# Designing a minibinder against a Secundilactobacillus surface layer protein

The target is a surface layer protein A domain-containing protein from Secundilactobacillus.

Target sequence: MTYLKRLKYVVLGAMSLSGLLFFSNNTQVEARQVNSKNVMTTKSIRSGKVVIPAKTRFQVQTYGTENGKRTMTVSMDQFNYQIRRQTTKSSVKFAVNNTIKKANATYQYLYLVKGKTTLSDAAYKTAPRLIITTNGYAEYYKSSNLKQKPVSATKLNAIRKNGNITYYYAKTNMLKLPDKHIQSKTKKYNCRLAIRSNKNYGSYSVGTVKNYFYVPTGNA

Starting binder sequence: MDLEEKLKKAKMSIEFVLESSTLLKFTLSGNSKKVEELAWKVLGFAADNGMTLMMYEDRKGNIVFYLKAKSEEELERRVDEIVEFMESQL

Structure prediction before any mutation:
């Protein structure tokens, strides 16, 4: 008796729409949102016109097989503008050879608002955006139009966590707000963005600006 | 089953859902390091044998697979191959 025949004595699930969509040649992936695998390229990788440089950290949306080889589907929204602008596709499939290894990959998408107010639908459309990309950039946008070049795109020097606070350090101003160099006895950080997360809201500060505004973290 | 017992000894478990006569879903759960190691081996085995397999991590941290075949007979054969492979790795 085959293993599958034994399984037929178990309660069968209804046909899953998500399973069918995974095998579509459609460029859109409609799978359930999942925790991704965090990886980094060891070599530059390419799919058509899209190039991901070596030493680029990202999250893999799905893995699969194609033509006897392993593949990965990667959401393009997680990268900085320079990488993301290479395509209009929301996700891209790459071959998985000896070109990736495990690595941490941090992604955040925040609506930047003043004060402790809830946002209306209209306010969400116009709120400035802060994106922490998996490949180590803080990108600031004045509005919801993410297809335009960001107001600033700042390479991060370090990321530190302390409880519910994440500190992002860079050599240049990440939000084009008043800022202050942070120095230590043996190391020098130019600018710091601190993001404190709570269940119902978040807050942030930049350099010496300690009371810079709450942002609700639960709205998408 | 021998597979399920071997997985349990390795701090893992598996659930199968037959989505159609040609589409099988199976979910690998348990110790995150062990699950990930086995999942990578399964993906590689599927590639080496020309299978149509897809995997992703769900919100609970489990690894979900979808195995697609061209016929019910092919699906039955491919499932036996994957089960035998997993048993050999445990």
């Amino acid at each position: 008796m085959t293993y599958l025949k034994r399984l037929k004595y178990v309660v069968l699930g209804a046909m899953s729409l998500s399973g069918l969509l995974f095998f579509s040649n459609n460029t859109q992936v409609e799978a359930r949102q999942v925790n991704s695998k965090n990886v980094m390229t060891t070599k530059s990788i390419r799919s058509g016109k899209v190039v991901i440089p070596a030493k680029t950290r990202f999250q893999v949306q799905t893995y699969g097989t194609e033509n006897g080889k392993r593949t990965m589907t990667v959401s393009m929204d997680q990268f900085n503008y320079q990488i993301r602008r290479q395509t209009t596709k929301s996700s891209v499939k790459f071959a998985v050879n000896n070109t990736i290894k495990k690595a941490n990959a941090t992604y955040q998408y925040l609506y930047l608002v003043k004060g402790k107010t809830t946002l209306s639908d209209a306010a969400y459309k116009t709120a400035p955006r802060l994106i922490i990309t998996t490949n180590g950039y803080a990108e600031y946008y004045k509005s919801s139009n993410l297809k335009q070049k960001p107001v600033s795109a700042t390479k991060l020097n370090a990321i530190r966590k302390n409880g519910n606070i994440t500190y992002y350090y860079a050599k240049t101003n990440m939000l084009k707000l008043p800022d202050k160099h942070i120095q230590s006895k043996t190391k020098k950080y130019n600018c710091r963005l601190a993001i404190r997360s709570n269940k119902n809201y978040g807050s942030y500060s930049v350099g010496t600006v300690k009371n810079y505004f709450y942002v609700p973290t639960g709205n998408a | 089953m021998d597979l399920e017992e071997k997985l349990k000894k390795a701090k893992m478990s598996i659930e199968f859902v037959l989505e159609s006569s040609t589409l099988l879903k199976f979910t690998l759960s348990g110790n995150s390091k062990k699950v990930e190691e086995l999942a990578w081996k399964v993906l590689g085995f599927a590639a080496d044998n020309g299978m149509t397999l897809m995997m992703y991590e769900d919100r609970k941290g489990n690894i979900v697979f979808y195995l697609k075949a061209k016929s019910e007979e092919e699906l039955e054969r491919r499932v036996d191959e994957i089960v035998e492979f997993m048993e050999s790795q445990l």

All structures and binding changes described here come from computer prediction, not from laboratory measurement.

## Helix 2 and the loop after it

How does the binder respond to A47E in helix 2 together with M51F in the following loop?

Result: Predicted binding is stronger, and both replacements are carried forward. Binder A47 lay against target K69, whereas the longer, negatively charged E47 packs on target T65 and R70 and forms a salt bridge with R70. Binder F51 keeps the backbone hydrogen bond that M51 made to target T65 and adds backbone bonds to target N67 and G68. The charge pairing is a plausible source of the gain, but the binder also shifts, and this variant cannot separate the two replacements.

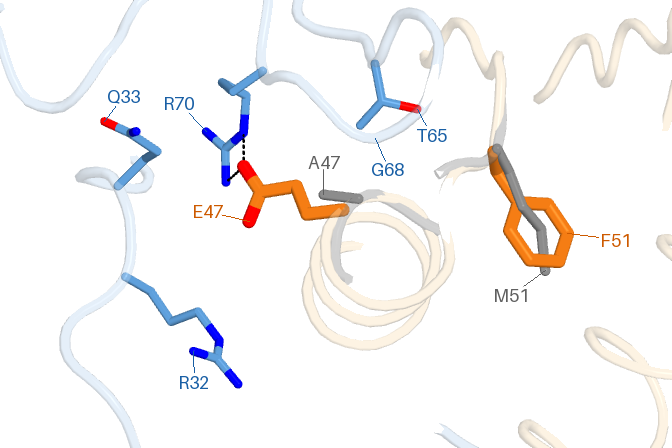
A47E and M51F near target T65, G68 and R70, with old side chains in gray, new ones in orange and target residues in blue. Each close-up shows one of several predicted models, with close polar atoms joined by dashes; a bond that most other predictions lack is treated as absent in the text.

## The binder's N-terminus

What does M1P do at the start of the binder chain?

Result: Predicted binding is about the same, so M1 stays. Neither methionine nor proline has a lasting contact with the target. The pose moves, with binder E4 gaining a hydrogen bond to target Y3 and binder Y56 leaving target T62, to no clear net effect.

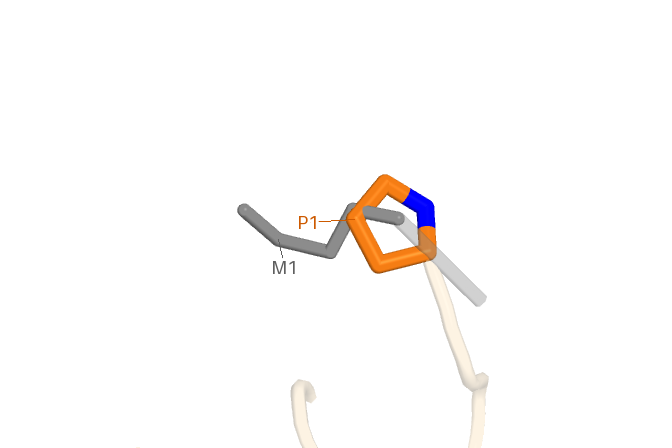
M1P, with no target residue near enough to draw.

What about D2T, one residue along?

Result: The variant is level with the best design so far in predicted binding and is not kept. Binder position 2 makes no steady contact with either side chain, which probably explains why removing its charge matters little.

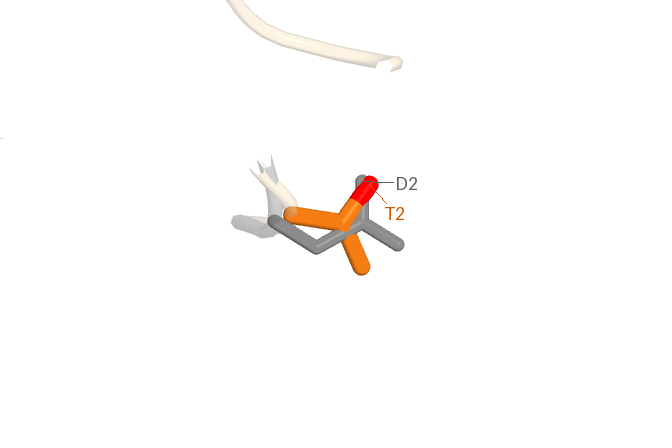
D2T, with no target residue within drawing range.

## Helices 2 and 3 and strand 3

What follows from G50K, in the loop after helix 2, combined with V83K in helix 3?

Result: This variant is predicted to bind more strongly and becomes the best design so far. Binder G50 only grazed target N67 and G68, while the long lysine side chain packs against N67. Binder K83 gives up the contact that valine had with target Y3. As the pose shifts, binder M54 settles on target T62 and binder F51 loses its backbone bonds to target T65 and N67. The gain cannot be assigned to either lysine alone.

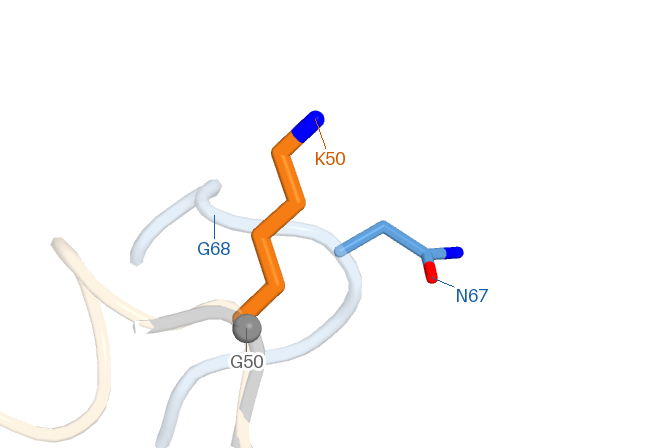
G50K beside target N67 and G68.

How does the design fare with L43Y in helix 2 and M54L in strand 3?

Result: Predicted binding is much weaker, and the variant is dropped. Binder L43 rested on target G64, T65 and R70, and binder M54 on target T62. The variant has no reliable pose, so its contacts cannot be read. Tyrosine's hydroxyl or leucine's branch may fit poorly, and either could be responsible.

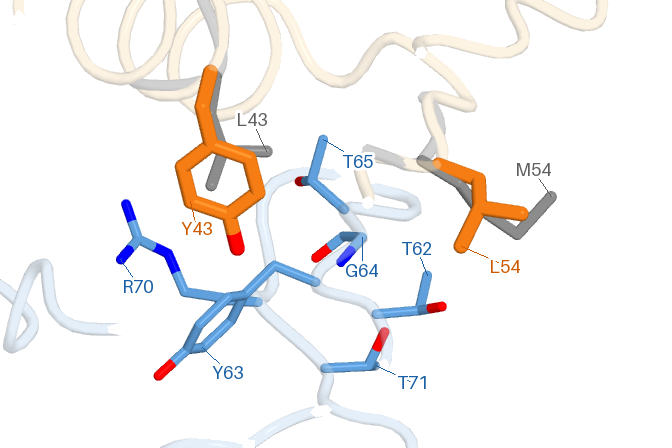
L43Y and M54L with target T62, Y63, G64, T65 and R70.

What happens when E47D in helix 2 is paired with E57A in strand 3?

Result: The pair greatly weakens predicted binding and is discarded. Both binder glutamates formed salt bridges, E47 with target R70 and E57 with target K37, and the variant cannot be placed with confidence. Aspartate keeps the charge but is one carbon shorter, so it may fall short of R70, while alanine cannot form a salt bridge at all.

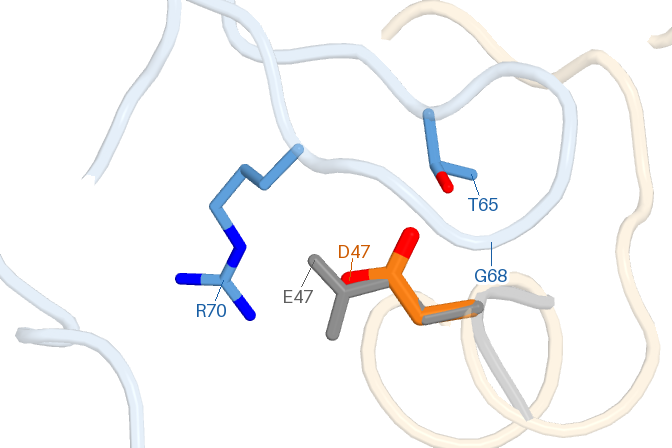
E47D near target T65, G68 and R70.

What is the effect of E47Y together with M55N in strand 3?

Result: Much weaker binding is predicted, so neither replacement is kept. The binding position becomes uncertain. Tyrosine lacks the charge with which binder E47 met target R70. Binder M55 both packed on target Y63 and bonded to its backbone, and the shorter, polar asparagine is probably a poorer partner for that ring. The two effects cannot be separated.

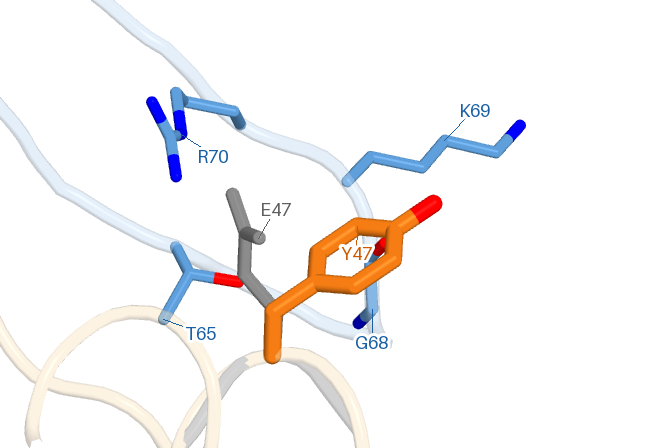
E47Y with target T65, G68, K69 and R70.

How do L43I and E47R, a turn apart on helix 2, affect the design?

Result: Predicted binding falls sharply, and the best design so far stands. No dependable pose emerges. Arginine would put a positive charge where binder E47 paired with the positive target R70. Isoleucine branches close to the backbone and may not cover target G64 and T65 as leucine did. Repulsion is a reasonable suspect, though it is not tested alone.

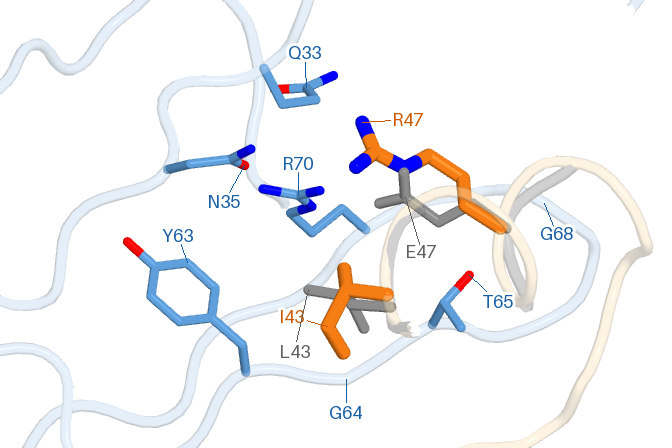
L43I and E47R near target Y63, G64, T65 and R70.

What does L43F do by itself?

Result: Predicted binding strengthens, and F43 is carried forward. With a shift in pose, phenylalanine keeps leucine's contacts with target G64, T65 and R70 and also reaches target Y63. Glycine has no side chain, so the target surface at G64 likely leaves room for a flat, nonpolar ring. The earlier tyrosine variant also carried M54L, so it does not prove that a hydroxyl is harmful here.

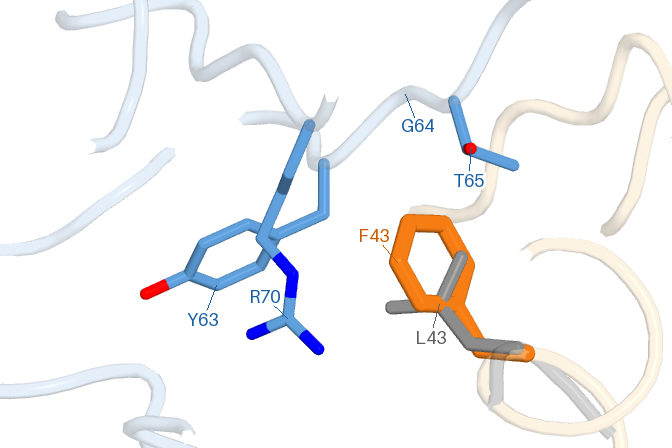
L43F with target Y63, G64, T65 and R70.

What comes of A46N in helix 2 alongside E84H in helix 3?

Result: The variant is far weaker in predicted binding and is set aside. Binder A46 only brushed target T65, and binder E84 lay against target S18. With no trustworthy pose for the variant, these modest contacts do not explain so large a loss.

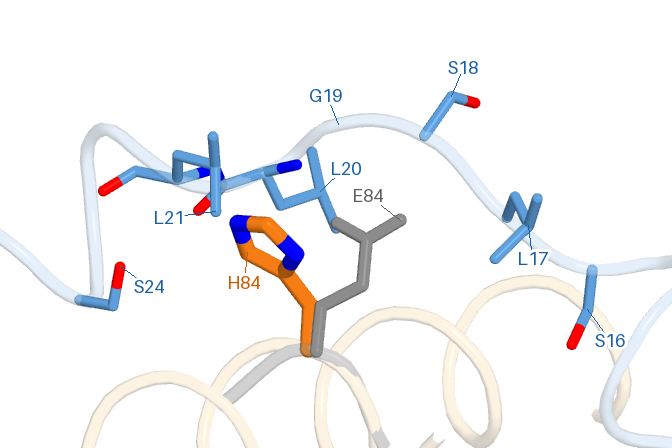
E84H near target L17, S18, G19 and L20.

What happens with E47M alone?

Result: Predicted binding is much weaker, and E47 stays. Binder E47 packed on target T65 and paired with target R70, and the variant has no convincing pose. Methionine has similar length but no charge, which suggests that this design depends on the salt bridge. That reading fits the tyrosine and arginine variants, and the aspartate variant too if reach matters as well as charge.

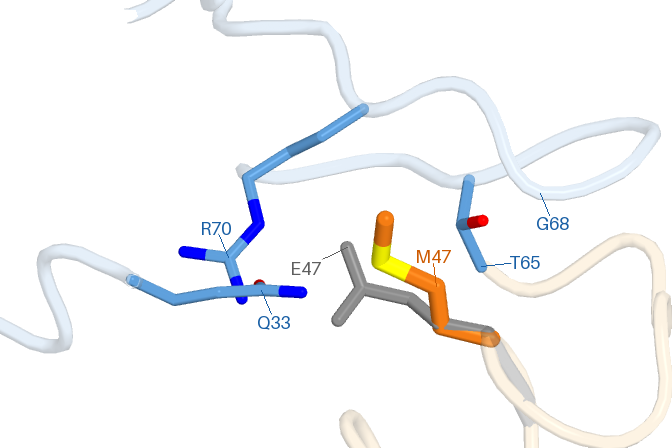
E47M near target Q33, T65, G68 and R70.

How does G44N in helix 2 work with L53M in strand 3?

Result: Predicted binding hardly changes, and the pair is not adopted. Binder G44 had no steady contact, whereas N44 hydrogen-bonds to target N35 and R70. Binder M53 keeps the backbone bond that L53 made with target T65, a bond that needs no particular side chain. The new polar contacts bring no evident benefit, perhaps because such groups bond equally well to water.

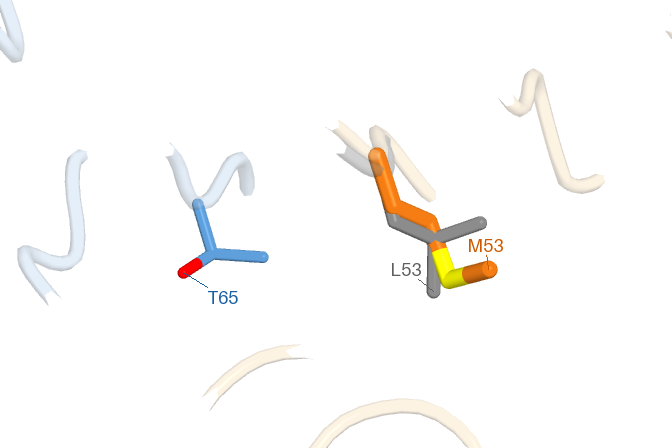
L53M beside target T65.

## Strand 1 and the helices

What do L18I in strand 1 and F43W in helix 2 do together?

Result: A large loss of binding is predicted, so the variant is dropped. Its placement on the target is uncertain. Binder L18 had no steady target contact by this stage, while binder F43 covered target Y63, G64, T65 and R70. Tryptophan may be too bulky for that patch, although isoleucine could instead disturb the binder's own fold.

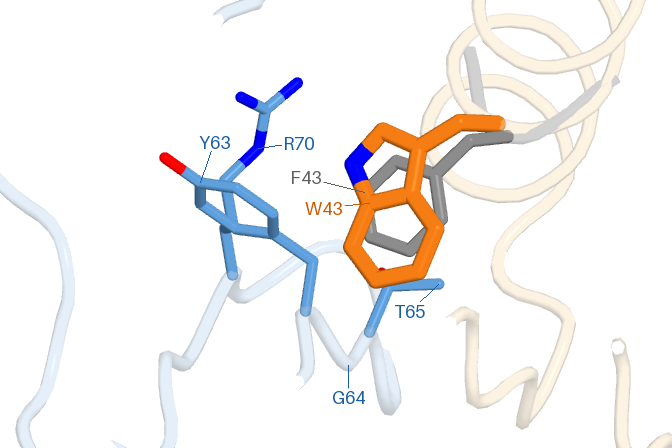
F43W with target Y63, G64, T65 and R70.

What is the effect of K6M in helix 1 with V79T in helix 3?

Result: Predicted binding is essentially unchanged, and neither replacement is kept. The pose shifts, but neither binder position holds a contact before or after. V79 touched target Y3 in the starting design and has since lost that role.

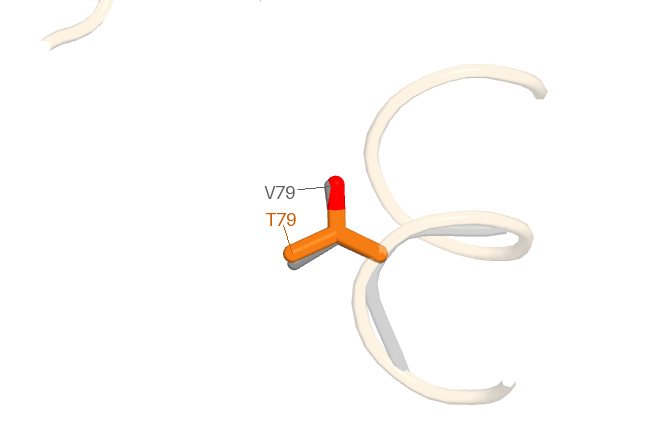
V79T, with no target residue close enough to show.

What about V17L in strand 1 with K83S in helix 3?

Result: The variant matches the best design so far in predicted binding and does not replace it. Both binder positions lack steady target contacts with either side chain, though the pose moves. The tolerance of serine suggests that lysine is not specifically needed at position 83.

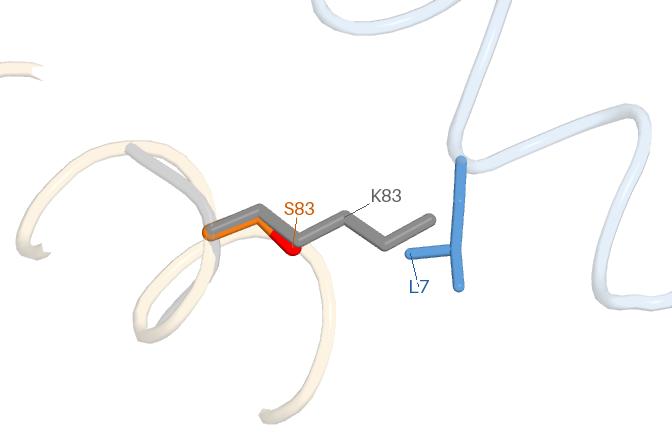
K83S with target L7.

## What this target wants from a binder

The best design overall carries L43F, A47E, G50K, M51F and V83K. Its predicted binding is far stronger than that of the starting design, and its interface is modelled with confidence.

Final binder sequence: MDLEEKLKKAKMSIEFVLESSTLLKFTLSGNSKKVEELAWKVFGFAEDNKFTLMMYEDRKGNIVFYLKAKSEEELERRVDEIKEFMESQL

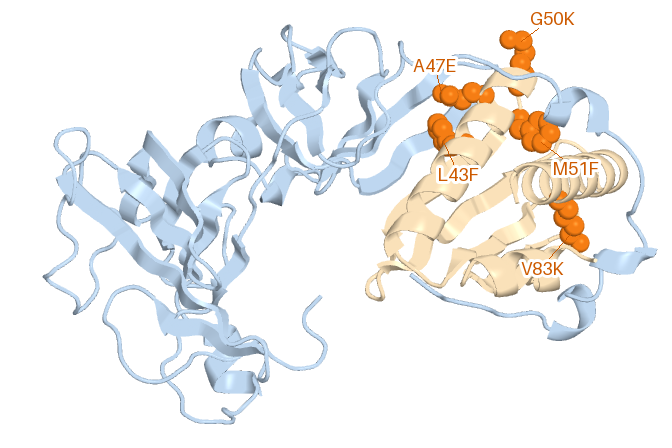
The whole final complex, with the target in pale blue, the binder in pale orange and side chains that differ from the start as orange spheres.

The predictions favor an interface built from binder helix 2 and strand 3, centered on the target strand from T62 to E66 and on target R70. The clearest preferences, each supported by a single replacement, are phenylalanine at binder position 43, lying over target Y63, G64, T65 and R70, and glutamate at position 47, pairing with R70.

Around these, the predictions favor keeping the backbone bonds from binder L53 and M55 to target T65 and Y63. Large side chains supply the packing, with binder W40 and M55 on target Y63 and binder M54 and Y56 on target T62. At the edges, binder K50 lies on target N67, binder E57 pairs with target K37, and binder E84 touches target S18, though none of these is tested alone.

The predictions argue against removing the negative charge at binder position 47. Shortening or reversing that side chain, putting tyrosine, isoleucine or tryptophan at position 43, and the replacements A46N, M54L, M55N, E57A, E84H and L18I all call for caution, but each is seen only in a pair. Replacements at the binder's N-terminus and at positions 6, 17 and 79 make little predicted difference.